# Side-chain chemistry at an antibody interface with a helix-turn-helix protein

A surface that mixes charged and greasy side chains is difficult to complement. A binder must cover the nonpolar parts without stranding a charge or crowding its like. Such a site, built from helices and loops, occurs on the target here, a DNA-binding HTH domain-containing protein from Sphingomonadaceae. All structures and binding effects are computational estimates that await experimental testing.

Target sequence: MAQGAAISVEDLAFATGETAPITLPPANTTLEEEVTALERRRILEALERNGHNHTHTARDLGLSRVGLLKKVDRMGLR

Starting antibody Fv: VH: EVQLVQSGAEVKKPGASVKVSCKASGFNFLRYIIHWVRQRPGQGLEWIGWINPEKRITMFDPKFQGKARITVDASISTAYLELSRLRSDDTAVYYCSRDTGGYWGQGTLVTVSS VL: AVVMTQTPLSLPVTLGQPASISCKSSQSPEDGLGILWINWFQQRPGQSPKRLIYLVSDRDSGVPDRFSGSGSGTDFTLKISRVEAEDLGVYYCWQSGVNPSTFGQGTKLEIK

The two are predicted to dock like this:
Amino acid sequence: MAQGAAISVEDLAFATGETAPITLPPANTTLEEEVTALERRRILEALERNGHNHTHTARDLGLSRVGLLKKVDRMGLR
Amino acid sequence: EVQLVQSGAEVKKPGASVKVSCKASGFNFLRYIIHWVRQRPGQGLEWIGWINPEKRITMFDPKFQGKARITVDASISTAYLELSRLRSDDTAVYYCSRDTGGYWGQGTLVTVSS
Amino acid sequence: AVVMTQTPLSLPVTLGQPASISCKSSQSPEDGLGILWINWFQQRPGQSPKRLIYLVSDRDSGVPDRFSGSGSGTDFTLKISRVEAEDLGVYYCWQSGVNPSTFGQGTKLEIK
């Protein structure tokens, strides 16, 4: 980690209560890229667990419906 | 390591019921949908339905509505598929899956013969 | 329900040559957010299916880069750039964005 104190993807997995390890990104990945990868994975997992009901998915993630749509657009998922 | 371990093969007569189990390990069982998929001999994959283990909400392909029932026992991280009023054409391998096919159980052969 | 139609149903190949499998949906398989949940699977005889591709084009972990997925709208394609002996088996597409979730009929990849 270039900045020494940065929160790792592994730390985030622990904080979420998941028991399986998160696949770590390549070592030279920027912080922005790591956060984007985490957000993408969390959104996709939430959509699957909520049966593609976007209102329930937004609530599950702590986002507004518009906020969820904006993240989906930004990540090129639609 | 994520694992889905299914119960063993079953032989049933027409009209009977069967209950197949899928025991999950290596992940938070309540946070992932479990799918059930069947494959009849020499045929392709057919989606049966899914369950949200946390909310106990299910969805089924209409052709399995009233035929299939999906339940969970969260205390042992296990999902179940129950099929009622079995017919010979229900003979198939039944799979459980997580993450829309990212992880699969080993399959359970259910044979229905008179 | 969204019908997924695979072509061809049988695909004889020469090892080392490319292969291409088509999957077409009878209607848009976009979920309520406009996301295409198109997945591709490989099934070897006697084994469980193994996911190769998700979200149209994303390779699953450990899948060789000779496998690629593409498509939009209702037309989707799985490509193998250079077929190897271990690639033989049956390939399925699966749309999971619109309930009921549906599979294509399968494409058997076999040696000429």

Numbering is sequential along each chain. Antibody residues are labelled heavy or light, and unlabelled residues belong to the target. Each trial modifies the incumbent, the best design so far, and is compared with it.

## The surface around target Leu47 and Glu48

Trial 1 combines heavy Ile33→Tyr with light Trp37→Glu. The isoleucine rests against Glu48 and Arg49, while the tryptophan covers Leu44, Leu47, Glu48 and His52. The pair is predicted to be severely damaging, and no reliable pose emerges. Placing a carboxylate among leucines and beside Glu48 is probably costly, although the bulkier tyrosine may also contribute.

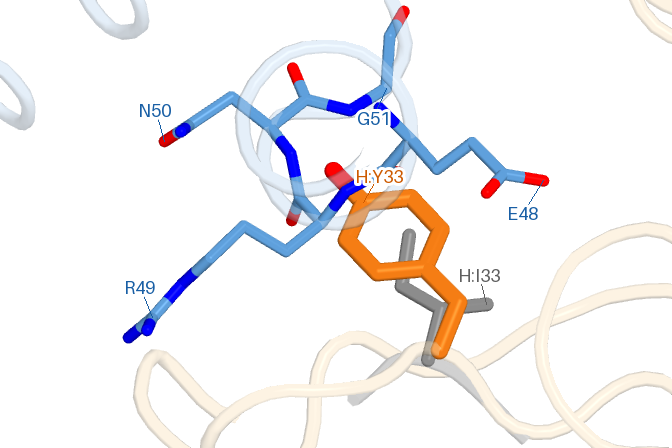
Heavy Ile33→Tyr, overlaid on the earlier pose near Glu48 and Arg49, with the old side chain gray, the new one orange and target residues blue. Dashes in these pictures mark polar contacts in a single prediction; the text follows the consensus of the predictions, so the two can differ.

Trial 2 makes light Leu33→Ser and light Ser96→Lys. The leucine contacts Leu47, His54 and Leu68, with a backbone hydrogen bond to Arg78; the serine has a backbone hydrogen bond to His52. This variant is predicted to bind worse. Its placement is uncertain, so lost nonpolar packing is only a possible explanation.

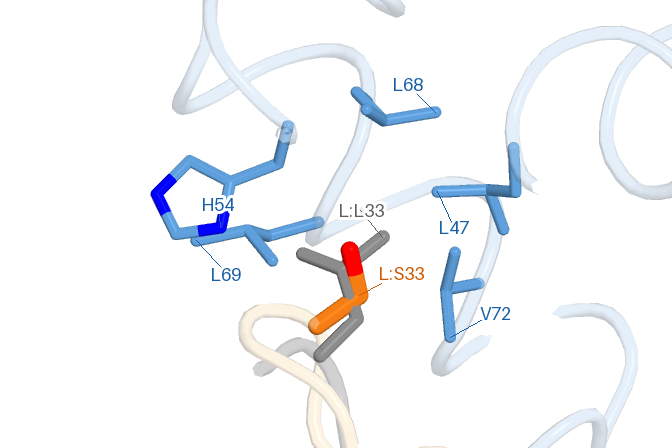
Light Leu33→Ser near target Leu47, His54 and Leu68.

In trial 3, heavy Leu30→Pro accompanies heavy Thr100→Phe. The leucine only grazes Arg49, and the threonine hydrogen-bonds to Glu48 through side chain and backbone. Together the edits are predicted to be advantageous, and both enter the incumbent. The phenylalanine keeps the backbone bond and lies against Glu48, while the proline makes no lasting contact. The pose shifts, letting heavy His35 hydrogen-bond to Glu48 and heavy Arg31 pair with Asp60. These gains may outweigh the packing lost at Gly51 and Leu68.

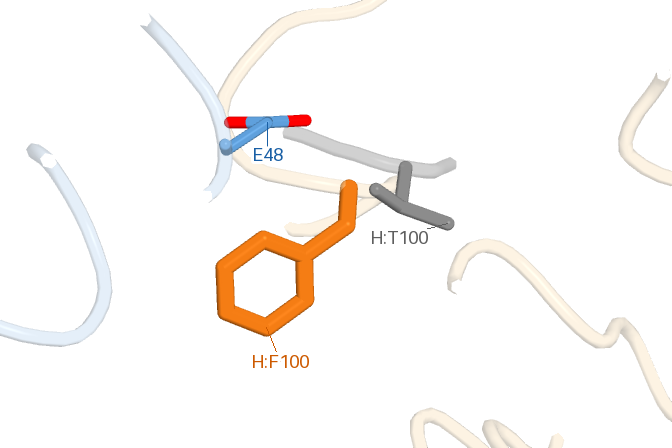
Heavy Thr100→Phe beside target Glu48.

Trial 4 tests light Leu33→Val alone, at a residue now touching Leu47, His54 and Leu69 and still bonded to Arg78. The variant is predicted to bind much more tightly and becomes the incumbent. Valine retains all these partners. As the pose adjusts, light Gly32 gains a backbone-to-backbone hydrogen bond with His52, while heavy Lys55 releases Asn50. A shorter nonpolar side chain may let the loop settle more snugly.

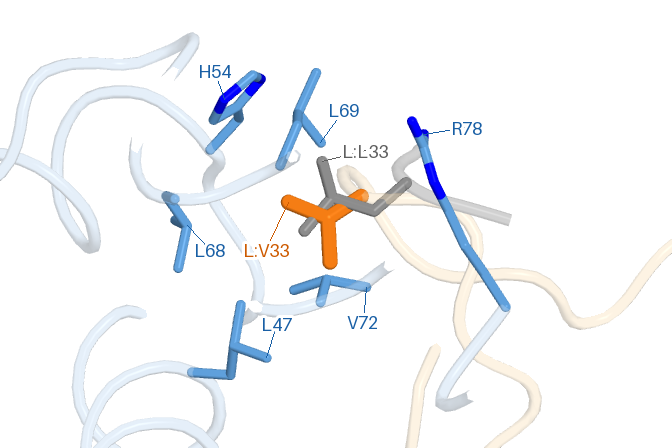
Light Leu33→Val among target Leu47, His54, Leu69 and Arg78.

## In and around the heavy-chain loops

Trial 5 pairs the reversion heavy Pro30→Leu with heavy Ile33→Leu. The proline has no stable target partner, and the isoleucine lies against Glu48 and Arg49. The combination is predicted to destabilize the complex. Heavy Leu33 keeps the same neighbours and heavy Leu30 finds none, but the links from heavy Arg31 to Asp60 and heavy His35 to Glu48 disappear. This suggests an indirect effect on loop shape.

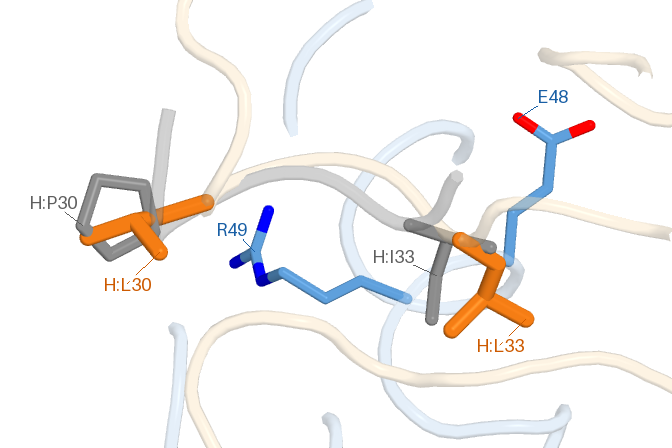
Heavy Ile33→Leu and heavy Pro30→Leu, with target Glu48 and Arg49.

Trial 6 brings together heavy Pro30→Gly, heavy Tyr32→Leu, heavy Asp99→Tyr and light Leu36→Thr. The tyrosine contacts and hydrogen-bonds to Glu45, the aspartate sits near the like-charged Glu48, and the other two make no steady contact. The set is predicted to be tolerated without a gain, leaving the incumbent in place. Heavy Leu32 and heavy Tyr99 both lean on Glu45, heavy Phe100 reaches Leu44, and heavy Val2 meets Pro21. Added packing and reduced repulsion may offset the lost hydrogen bond.

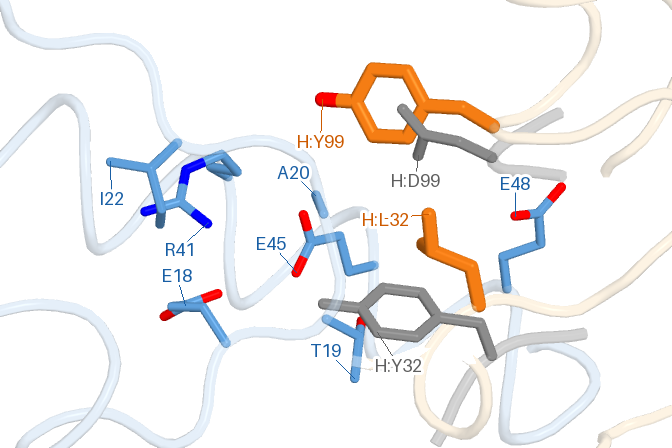
Heavy Tyr32→Leu and heavy Asp99→Tyr near target Arg41, Glu45 and Glu48.

Heavy Phe27→Tyr, in trial 7, alters a residue with no persistent target contact in the incumbent. Predicted binding is essentially unchanged, and the edit is not kept. The tyrosine finds no partner either, so its hydroxyl probably adds little.

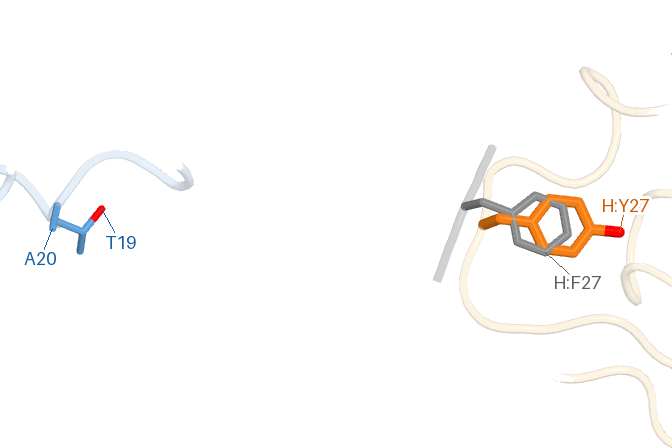
Heavy Phe27→Tyr near target Thr19 and Ala20.

Trial 8 combines heavy Ile33→His with light Asp31→Gly, light Gly32→Ser and light Gly97→Thr. The isoleucine contacts Glu48 and Arg49. The light-chain residues all face His52: the aspartate packs against and hydrogen-bonds to it, light Gly32 bonds backbone to backbone, and light Gly97 brushes it. The variant is predicted to bind far more weakly. Without a dependable pose, no single cause can be identified, though disturbing the grip on His52 is plausible.

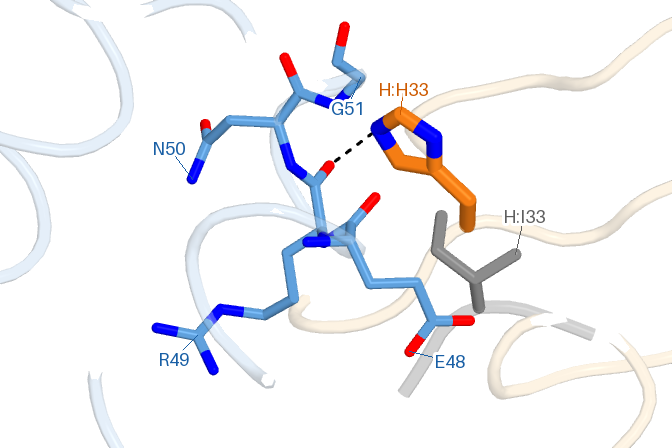
Heavy Ile33→His near target Glu48, Arg49 and Asn50.

In trial 9, heavy Tyr32→Lys replaces the side chain that lies against Glu45 and hydrogen-bonds to it. The exchange is predicted to be neutral and is not adopted. Lysine forms a salt bridge with Glu45, which apparently only compensates for the tyrosine's contacts. Exposed ion pairs often yield little because water already solvates both charges well.

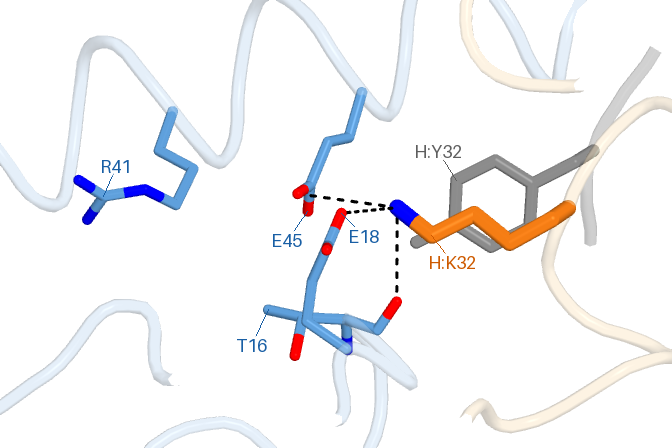
Heavy Tyr32→Lys with target Glu18, Arg41 and Glu45.

Trial 10 makes heavy Asp99→Ser, removing the negative charge near Glu48. The edit is predicted to be tolerated, and the incumbent stands. The pose moves, and serine has only marginal contact with Glu48. Relieving this repulsion seems insufficient by itself to improve the interface.

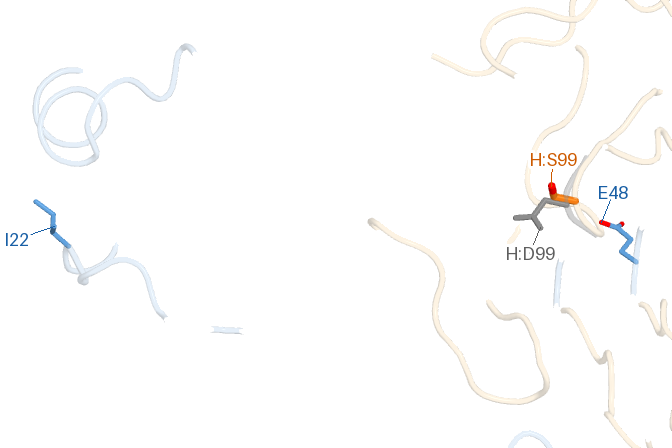
Heavy Asp99→Ser near target Ile22 and Glu48.

## Light-chain contacts and the target's glutamates

Trial 11 introduces light Tyr54→Lys at a framework position that just brushes Arg40. The substitution is predicted to be highly damaging. Lysine finds no steady partner. Although light Gly32 gains a backbone bond to His54, heavy Tyr32 loses Glu45 and heavy Arg31 loses Asp60. The tyrosine's slight contact cannot explain so large an effect; its ring may support neighbouring loops, or the new charge may be unwelcome near Arg40.

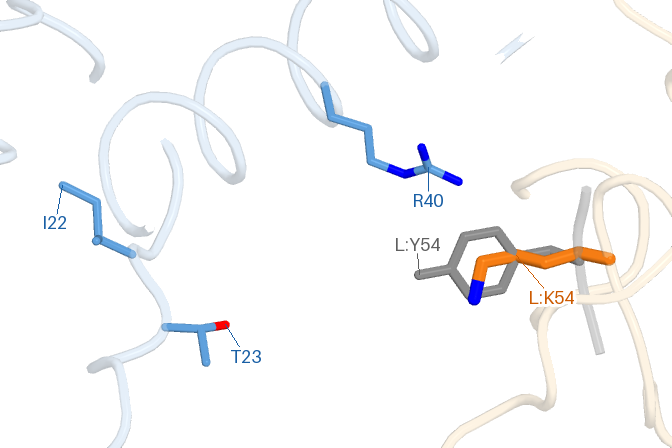
Light Tyr54→Lys near target Ile22, Thr23 and Arg40.

Trial 12 joins light Leu55→Thr to light Ser96→Asn. The leucine contacts Leu44, and the serine's backbone bonds to His52. The result is predicted to bind more weakly. Both contacts survive, and light Tyr54 reaches Leu44, but the shifted pose brings heavy Asp99 near Glu45. It also breaks the hydrogen bonds from heavy Tyr32 to Glu45 and light Gly32 to His52, and separates light Val33 from Leu69. The cost probably lies in this poorer seating.

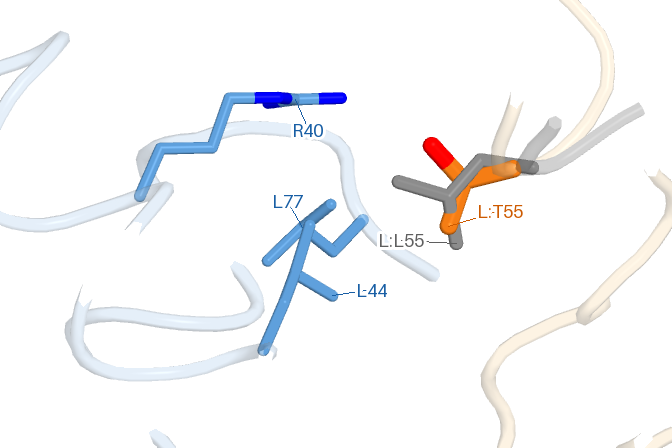
Light Leu55→Thr near target Arg40, Leu44 and Leu77.

Heavy Asp99→Glu and light Asp31→Ser make up trial 13. The heavy-chain aspartate is close to Glu48, while the light-chain one packs against and hydrogen-bonds to His52. The pair is predicted to destabilize the complex strongly. The longer acid now approaches Glu45. Serine still touches His52, but neither it nor light Gly32 hydrogen-bonds there. Repulsion and lost bonding may both matter.

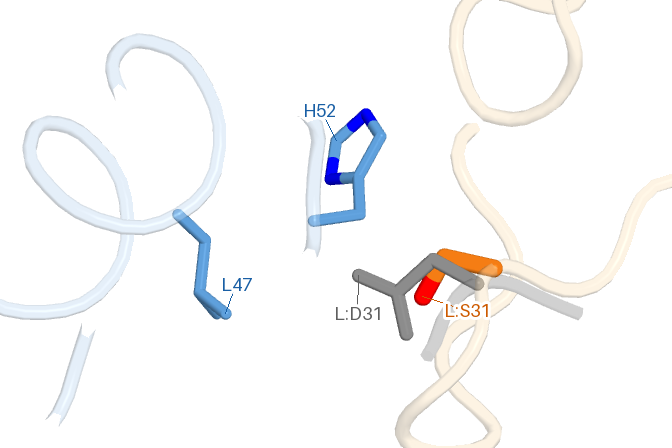
Light Asp31→Ser beside target Leu47 and His52.

Trial 14 changes only light Ser96→Asp, where the backbone bonds to His52. Binding is predicted to be much worse. That bond persists, but the new carboxylate sits near Glu48, and light Gly32 loses its bond to His52. Repulsion is a likely cause. Since lysine and asparagine also appeared here in weaker variants, albeit with other edits, space may be limited too.

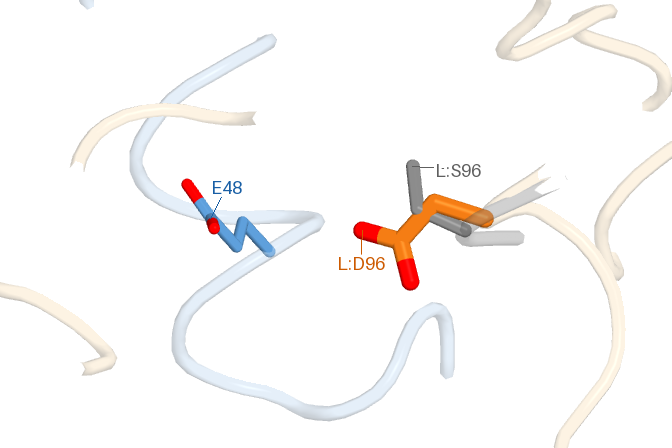
Light Ser96→Asp beside target Glu48.

Trial 15 couples heavy Tyr32→Asp with heavy Asp99→Glu, replacing a hydrogen-bonding and packing partner of Glu45 and lengthening the acid near Glu48. These edits are predicted to be very damaging. In the shifted pose, heavy Asp32 only skims Arg49, heavy Glu99 approaches Glu45, and heavy Arg31 parts from Asp60. Extra negative charge probably suits this glutamate-bearing face poorly.

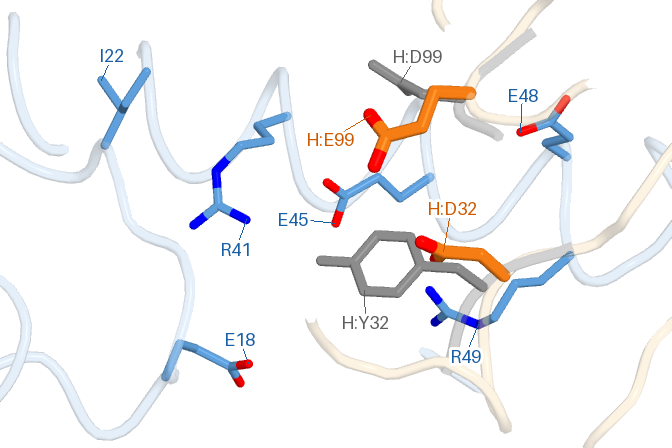
Heavy Asp99→Glu and heavy Tyr32→Asp near target Glu45, Glu48 and Arg49.

Trial 16 comprises heavy Arg31→Lys, light Ile35→Leu, light Tyr54→Ser and light Asp60→Asn. The arginine pairs with Asp60 and lies against the like-charged Arg49. The isoleucine covers Val72 and Leu77, the tyrosine grazes Arg40, and the aspartate has no steady partner. The variant is predicted to bind far worse. Lysine lacks the salt bridge, leucine reaches only Val72, and the other new residues make no stable contact. Heavy Tyr32 again loses Glu45, echoing the earlier replacement of light Tyr54, and light Gly32 loses its His52 bond. The penalty may well be shared.

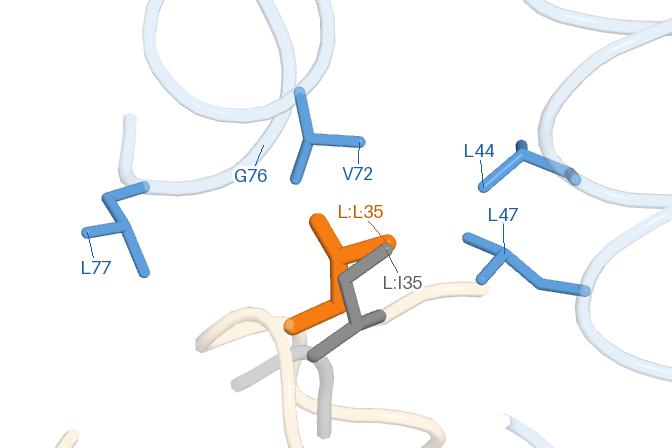
Light Ile35→Leu among target Leu44, Leu47, Val72 and Leu77.

## The target's His52 loop and adjoining helix

Trial 17 combines heavy Ile33→Leu, heavy Asp99→Leu, light Gly32→Ser and light Trp37→Phe. The isoleucine contacts Glu48 and Arg49, the aspartate is near Glu48, and the glycine's backbone bonds to His52. The tryptophan covers Leu44, Leu47 and His52, also hydrogen-bonding to the histidine. The set is predicted to stabilize the complex, and all four edits enter the incumbent.

Heavy Leu33 and light Phe37 preserve their predecessors' packing, though phenylalanine cannot make the hydrogen bond. Heavy Leu99 scarcely meets Glu48. Light Ser32 rests on His54 and bonds to the backbone of His52 and His54. Heavy Trp50 regains Gly51, and heavy Phe100 gives up its backbone bond to Glu48 while gaining Arg41 and Leu44. Broader packing and a better-held loop may explain the gain, but no edit is isolated. Heavy Leu33 and light Ser32 each appeared in a weaker variant earlier, so accompanying edits matter.

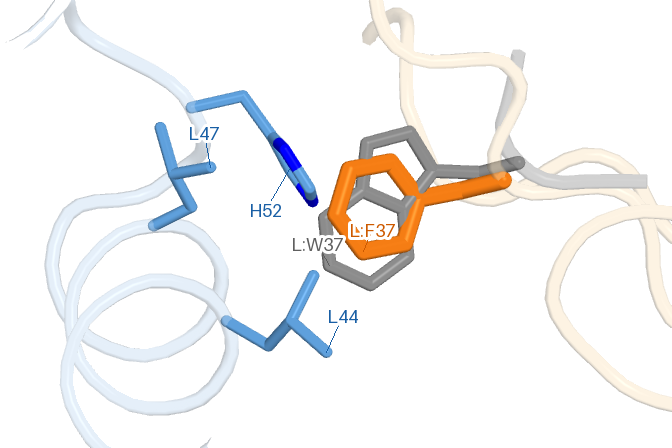
Light Trp37→Phe against target Leu44, Leu47 and His52.

Trial 18 makes heavy Gly26→Leu, heavy Trp50→Pro, heavy Arg98→His and light Ser32→Leu. The glycine grazes Thr19, the tryptophan covers Gly51, the arginine forms a salt bridge with Glu18, and the serine holds His52 and His54. The combination is predicted to be severely damaging. None of the new heavy-chain residues keeps a steady contact, and light Leu32 merely rests on His52. The pose shifts: heavy Arg31 gains a backbone bond to Arg49, but heavy Tyr32 loses its Glu45 bond and heavy Phe100 leaves Arg41 and Glu45. These accumulated losses probably account for the decline.

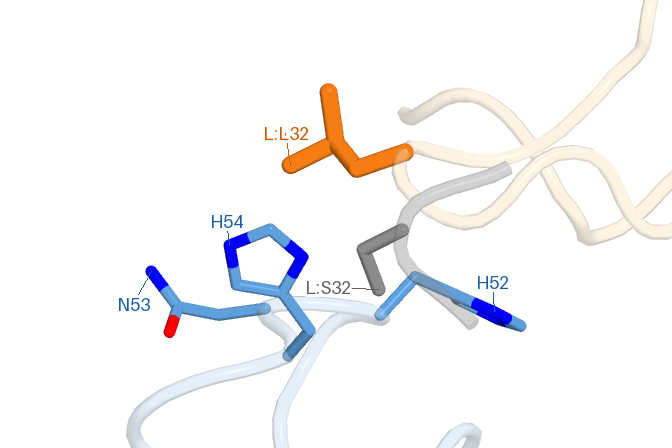
Light Ser32→Leu near target His52, Asn53 and His54.

## The interface as a whole

The best design overall comes from trial 17. It carries heavy Pro30, Leu33, Leu99 and Phe100, with light Ser32, Val33 and Phe37. It is predicted to bind far better than the starting antibody, with a confidently modelled interface.

Final sequence: VH: EVQLVQSGAEVKKPGASVKVSCKASGFNFPRYLIHWVRQRPGQGLEWIGWINPEKRITMFDPKFQGKARITVDASISTAYLELSRLRSDDTAVYYCSRLFGGYWGQGTLVTVSS VL: AVVMTQTPLSLPVTLGQPASISCKSSQSPEDSVGILFINWFQQRPGQSPKRLIYLVSDRDSGVPDRFSGSGSGTDFTLKISRVEAEDLGVYYCWQSGVNPSTFGQGTKLEIK

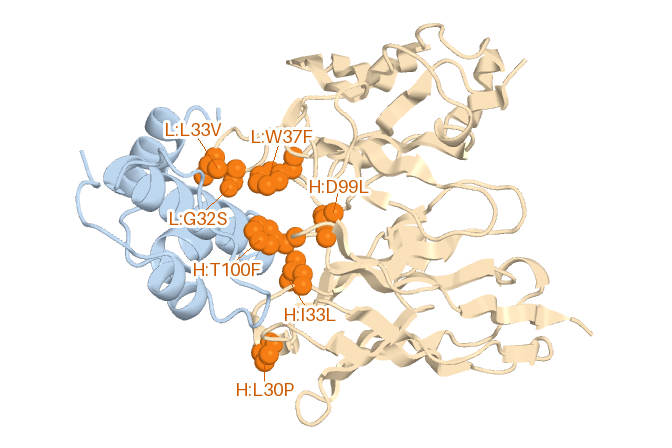
The final complex, with the target pale blue, the binder pale orange and side chains that differ from the start as orange spheres.

The predictions favor well-fitted nonpolar side chains over the target's hydrophobic patch. Light Val33 meets Leu47 and Leu69, light Ile35 covers Val72 and Leu77, and light Phe37, light Leu55 and heavy Phe100 converge on Leu44. Valine in place of leucine at light 33 is the clearest individual gain.

Around His52, the models favor small hydrogen-bonding residues: light Asp31, light Ser32 and light Ser96. Nearby, heavy Trp50 covers Gly51 and heavy Leu33 lies against Glu48 and Arg49. Glu48 takes a hydrogen bond from heavy His35, while Glu45 accepts either tyrosine or lysine at heavy 32. Salt bridges join heavy Arg98 to Glu18 and light Asp58 to Arg40, although their separate value is untested.

The predictions disfavor new or longer acidic side chains near Glu45 and Glu48, and the loss of hydrogen bonds to the His52 loop. They also favor keeping light Tyr54, despite how little of the target it touches.